# Substitutions in a minibinder against an Arthrobacter ArsR family regulator

The target is an ArsR family transcriptional regulator from Arthrobacter.

Target sequence: MKEDLALDRLAEQFREALREAVFLVRHMDTEFGITSNQLGTLRMVDGDGMRVSDVARNLGVKVPSATEQIIRLEHAGLVRRSPDPEDSRGVRVSLTPDGRRKLAVETERRESLLSDLLGQLGAAEQEKLREALPVIAKVTQMGFSTVG

Starting binder sequence: MSFKERMSIALRRVDELLEEIEELLKGATPAQRERLESLAQELKNLREMWREKRDNAEELSPQQQEGSADRAEKYYEVLKEYLAEIRAEQAAA

Backbone model:
């Protein structure tokens, strides 16, 4: 009985913390010239690039939706589409030089802001957060496996 | 190597990159000029931020110091490649 209420309360607190974290991320997006979703896509196609179908799978969206996102990034000069050398029906997406620069700059700015923010915590608070992060990762991985 | 030394190297590298930008501007197309001028302003902003972190290193934890230095070093590698590709574009023209 009391254990059931405690778990329900933890679930409520977790959901609220996640909602507030999402608000922080969106706040950061308005401070920067690229959204976190766009930055994630740039990171995804870094290096050798990636098929559009794989981008769609990784984003959890249908191919036409992924294609729309890629077209916006291509129009911004950050990515380039090309035929997949291993499948002539496939389209591969890779970073342009501007895309690699944008990925590096936006990553630096976000990491520096978060580092400064977390640095305002006391050492004990930082350690509690460090201990919690693997648990949060485990919960999210379990959730994706359940719905996937 | 200490955090202050790593950041001082990063700051000198920014100055190197700014000099290379000045060189590339001599042969720049209008599009290349816009890209290079945007990058130069970005580097000047980063220089101020990195100088602040170096000069106030005692306010940073060891983890914050390592993260900042690592990111500065990685950024340099990306920008070297970026400028090399613009140089190659000019040579091919």

All structures and outcomes here are computed, so prediction rather than experiment decides each comparison.

## 1. L39A

The L39A mutant is likely to bind the target far more avidly than the starting design. With leucine at this site on its second helix, the binder cannot be placed reliably, whereas alanine rests against target R101. The smaller side chain probably allows a close approach that leucine obstructs. L39A becomes the baseline, the design on which further substitutions are made.

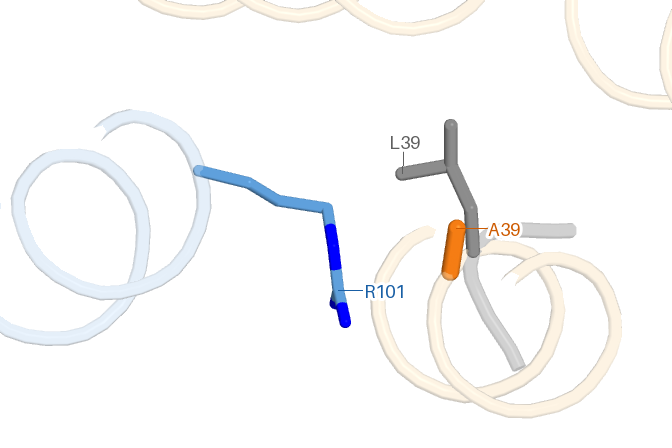
Binder substitution L39A beside target R101, with the old side chain in gray, the new one in orange and the target in blue. Only one of the repeated predictions is pictured each time, with dashes for its possible hydrogen bonds; only those that persist from model to model count as bonds in the text.

## 2. Y82R

Benchmarked against the baseline, Y82R ranks far lower for predicted binding. Y82, on the binder's third helix, lies against target P97, D98 and R101 and hydrogen bonds to the latter two. With arginine, no dependable arrangement of the complex emerges, suggesting that a flexible, charged chain cannot stand in for the ring and its hydroxyl. Y82 is retained.

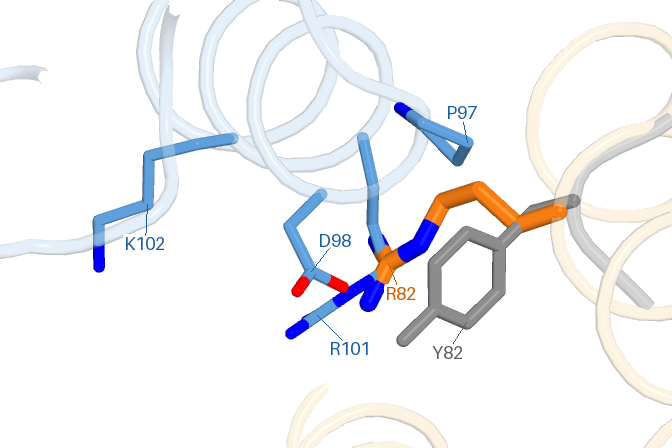
Y82R laid onto the baseline pose, with target P97, D98, R101 and K102.

## 3. A39V

As a result of A39V, predicted affinity falls. Valine still meets target R101, but binder R35 no longer rests on target D98, and binder Y82 loses its hydrogen bond to R101. A new bond from binder Q64 to target S115 does not compensate. Even modest bulk at position 39 appears to disturb nearby contacts, and alanine stays.

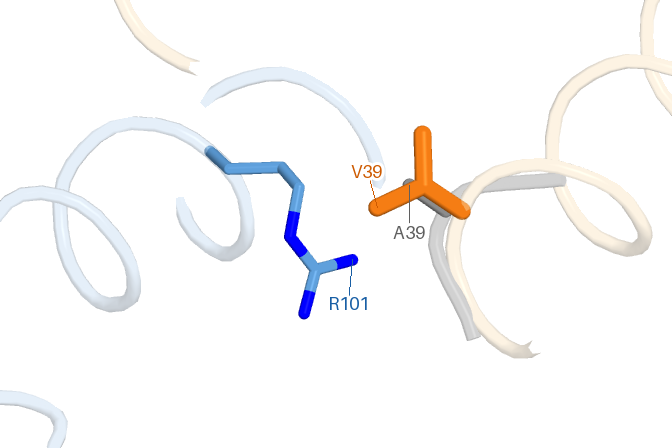
A39V beside target R101.

## 4. M49S

When M49S is applied, binding should persist essentially unchanged. Methionine on the second helix lies against target E108 and S112, while the shorter serine makes no consistent contact. That packing therefore seems to contribute little. The baseline keeps M49.

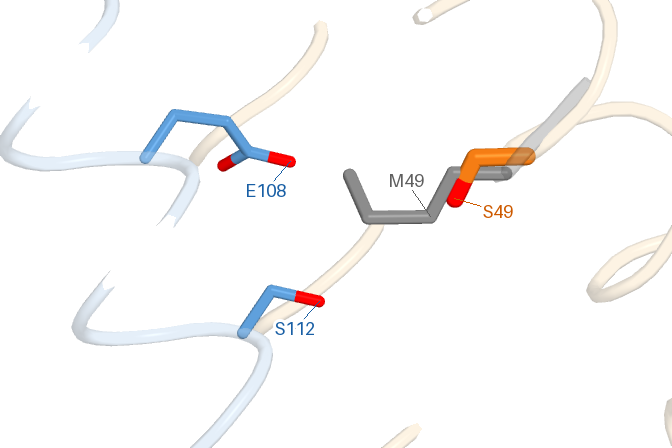
M49S with target E108 and S112.

## 5. Y82E

For Y82E, the prediction is that binding deteriorates sharply. Tyrosine's contacts with target P97, D98 and R101 give way to an uncertain placement of the whole binder. Loss of the ring is a plausible cause, perhaps compounded by a negative charge near D98. The substitution is not kept.

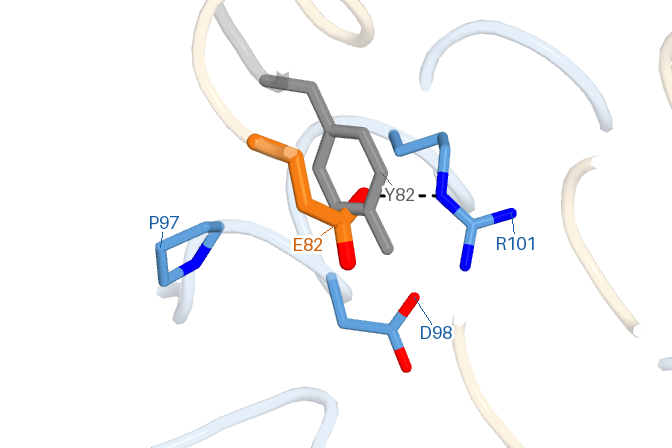
Y82E with target P97, D98 and R101.

## 6. W50Y

The W50Y mutant is expected to bind less avidly than the baseline. Tryptophan on the second helix donates a hydrogen bond to target E108, which tyrosine only grazes. Although tyrosine is also a donor, its hydroxyl probably cannot take the position of the indole nitrogen. W50 remains.

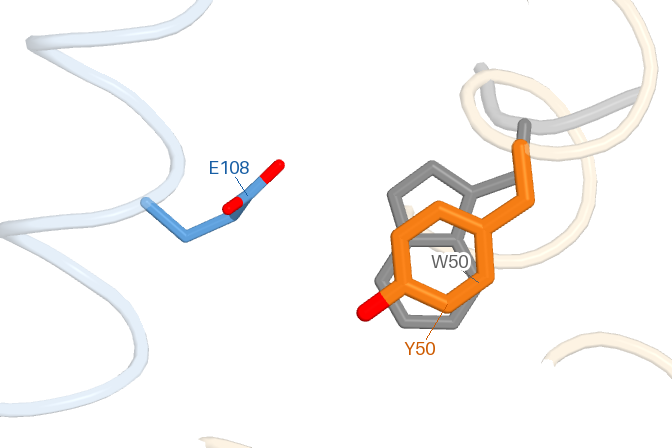
W50Y beside target E108.

## 7. V78Y

Compared with the baseline, V78Y ranks far lower for computed binding. Valine on the third helix sits against target A104, and with tyrosine the complex has no well-defined arrangement. Packing against an alanine brings helices close together, so there may be no room for a large ring. V78 is retained.

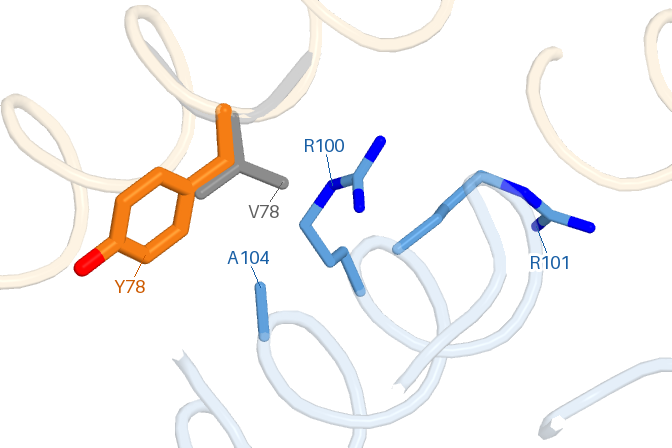
V78Y laid onto the baseline pose, with target R100, R101 and A104.

## 8. K53M

With K53M, much of the predicted affinity is lost. Lysine on the second helix forms a hydrogen bond to target S112 and a salt bridge with target D116, whereas methionine merely brushes S112. Elsewhere, binder A39 parts from target R101, although binder Q64 gains a hydrogen bond to target S115. Since the two side chains are similar in size, the charged amino group is probably what matters. K53 stays.

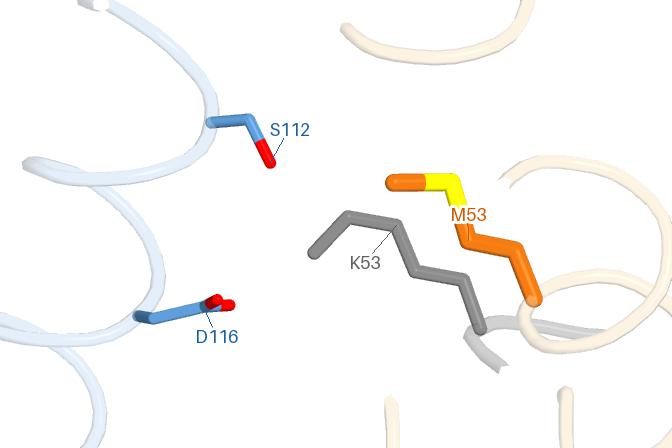
K53M with target S112 and D116.

## 9. N45E

When N45E is introduced, association with the target is predicted to strengthen. Asparagine on the second helix has no regular partner, but the longer, negatively charged glutamate forms a salt bridge with target R109. Other contacts appear as well: binder E42 pairs with target K102, binder W50 settles against target E108, and binder V78 reaches target R100. The gain may reflect both the new charge pair and a closer overall fit. N45E joins L39A in the baseline.

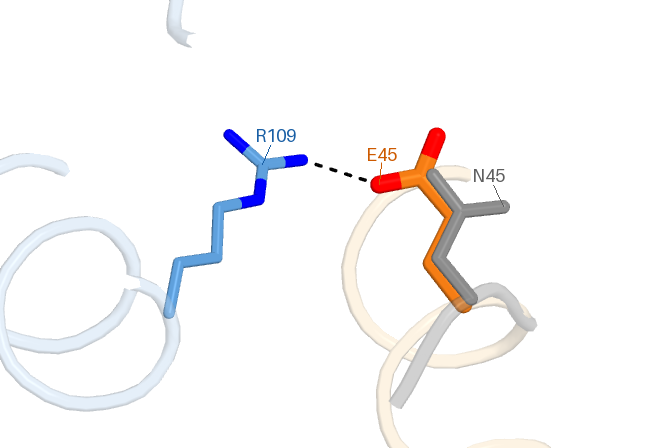
N45E beside target R109.

## 10. Y75Q

The computed result for Y75Q is that binding deteriorates. At this third-helix site, glutamine touches target A104 and V105 just as tyrosine does. However, binder W50 loses its packing against target E108, and binder Y82 its hydrogen bond to target R101. A polar amide may be a poorer match for the nonpolar patch. The substitution is set aside.

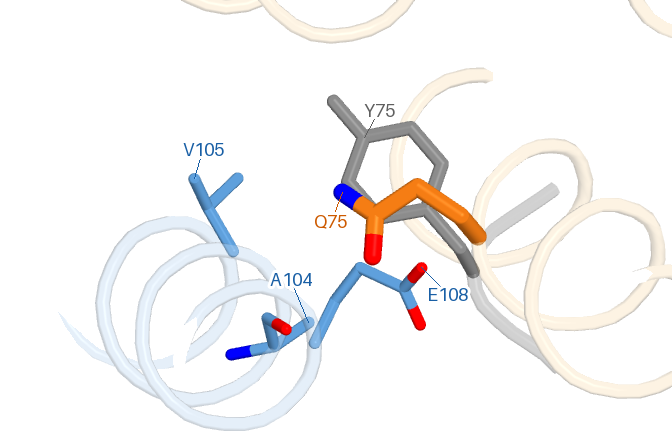
Y75Q with target A104, V105 and E108.

## 11. R71E

The R71E mutant is predicted to bind far less avidly than the baseline. Arginine on the third helix lies along target E108 and E111 and forms a salt bridge with E108. Glutamate instead puts a negative charge next to E108, and binder A39 loses contact with target R101. Exchanging attraction for repulsion is the likely cause, and R71 is kept.

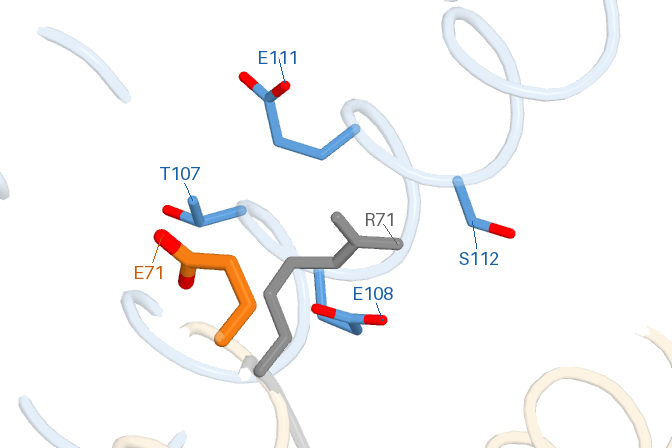
R71E with target T107, E108, E111 and S112.

## 12. R71D

Set against the baseline, R71D ranks far lower for modelled binding. Arginine's salt bridge is gone, and the aspartate carboxylate sits near both target E108 and E111. Acids of either length thus fare badly, which suggests that this acidic patch calls for a positive partner. The baseline is unchanged.

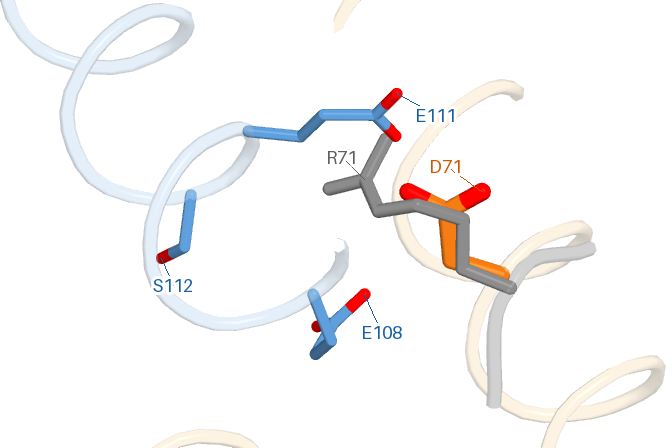
R71D with target E108, E111 and S112.

## 13. Q64H

As a result of Q64H, predicted affinity is neither appreciably gained nor lost. Glutamine on the third helix hydrogen bonds to the backbone of target S115. Histidine leans on that residue instead, while binder M49 loses contact with target S112. Either way of meeting S115 seems acceptable, and Q64 remains.

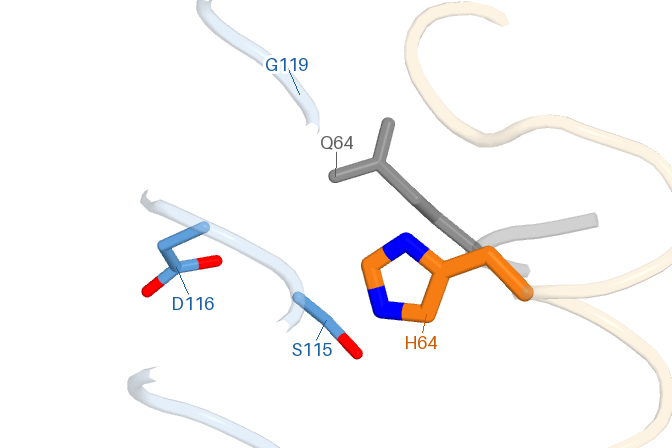
Q64H with target S115, D116 and G119.

## 14. Y75V

When Y75V is applied, binding is expected to strengthen. Tyrosine lies against target A104 and V105, whereas valine contacts target E108. These contacts alone do not explain the gain. Taken with Y75Q, the result suggests that a compact, nonpolar side chain suits the site. Y75V is carried forward with L39A and N45E.

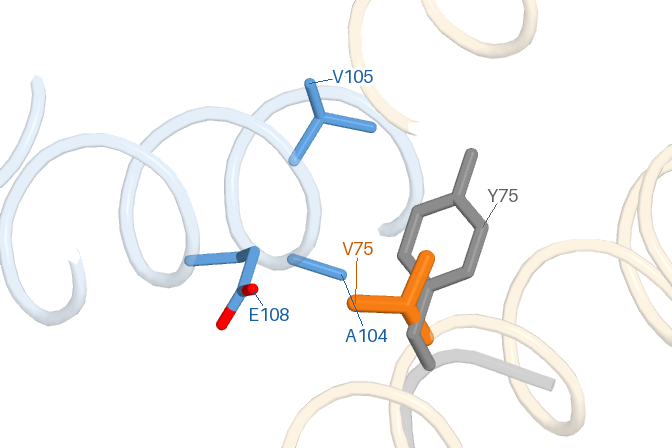
Y75V with target A104, V105 and E108.

## 15. Y82E

For Y82E on the updated baseline, predicted binding deteriorates greatly. Glutamate preserves tyrosine's packing against target P97 and R101 and adds a salt bridge with R101, but the hydrogen bond to target D98 gives way to neighbouring negative charges. Binder S38 and V78 also gain contacts with R101, and binder V75 shifts from target E108 to A104. These additions apparently cannot offset the missing ring and the repulsion from D98. Y82 stays.

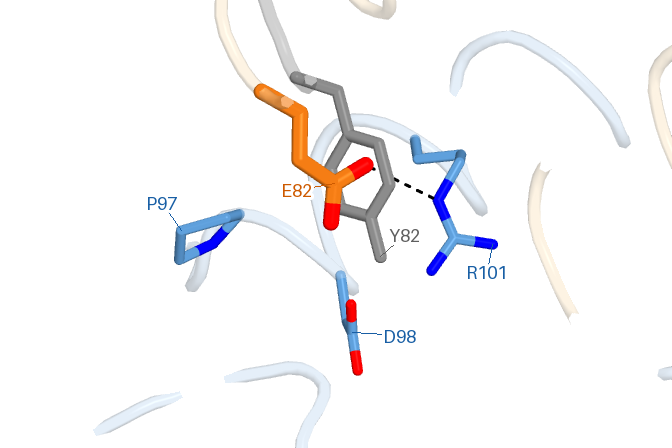
Y82E beside target P97, D98 and R101.

## 16. S38Y

The S38Y mutant is likely to bind about as well as the baseline. Serine on the second helix scarcely reaches target R101, while tyrosine rests against it and hydrogen bonds to target K102. In exchange, binder A39 loses contact with R101, and binder E42 and E45 lose their salt bridges with target K102 and R109, respectively. Gains and losses appear to cancel, and S38 is retained.

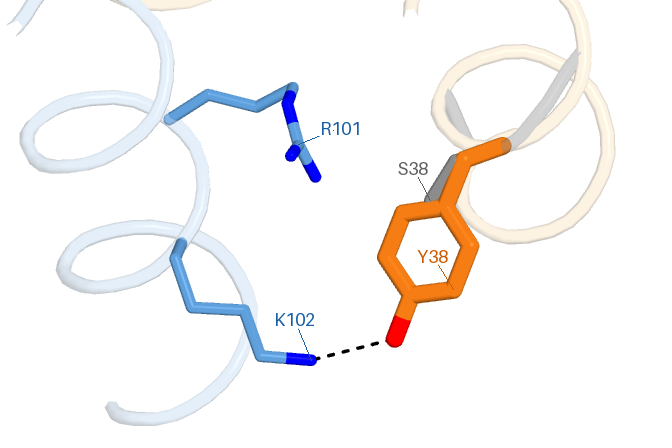
S38Y with target R101 and K102.

## 17. Y82R

Benchmarked against the current baseline, Y82R ranks far lower for predicted binding. Arginine still touches target P97 and forms a salt bridge with target D98, but it lacks tyrosine's packing against D98 and target R101. As with glutamate, a single charge pair seems a poor replacement for a ring that spans all three residues. The substitution is not adopted.

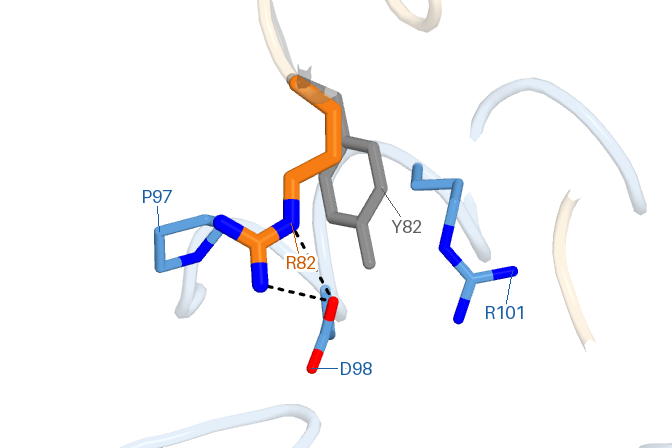
Y82R with target P97, D98 and R101.

## The final design and the target's preferences

The best design combines L39A, N45E and Y75V. It ranks far above the starting design for predicted binding, and its interface is modelled with confidence.

Final binder sequence: MSFKERMSIALRRVDELLEEIEELLKGATPAQRERLESAAQELKELREMWREKRDNAEELSPQQQEGSADRAEKVYEVLKEYLAEIRAEQAAA

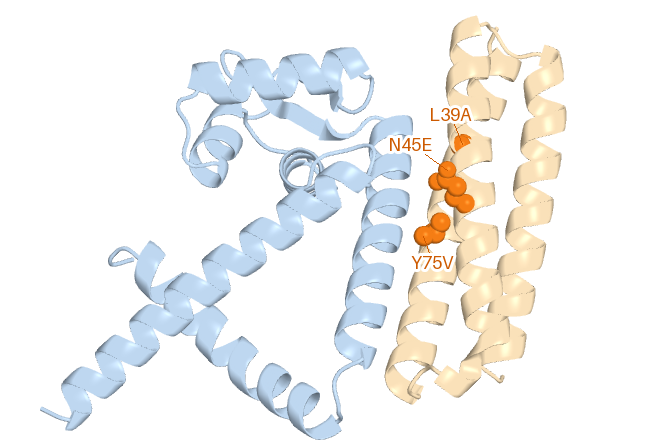
The final complex, with the target in pale blue, the binder in pale orange and the side chains that differ from the start as orange spheres.

The predictions favor a binder whose second and third helices complement the charges along the target's helical surface from P97 to D116. Positive side chains are preferred at binder positions 53 and 71, facing target D116 and E108, and glutamate at position 45, facing target R109. Binder R35 pairs with target D98, and binder E42 with target R101 and K102, although neither is tested by substitution.

Shape appears equally important. On the binder, the predictions favor tyrosine at 82 against target P97, D98 and R101, and tryptophan at 50 for its hydrogen bond to target E108. Small, nonpolar residues fare best at three other sites: alanine at 39 and valine at 75 and 78. Binder positions 38, 49 and 64 each tolerate the one alternative examined. The changes to avoid in the binder are added bulk at 39 or 78, a charged residue at 82, an acid at 71, loss of the charge at 53, tyrosine at 50 and glutamine at 75.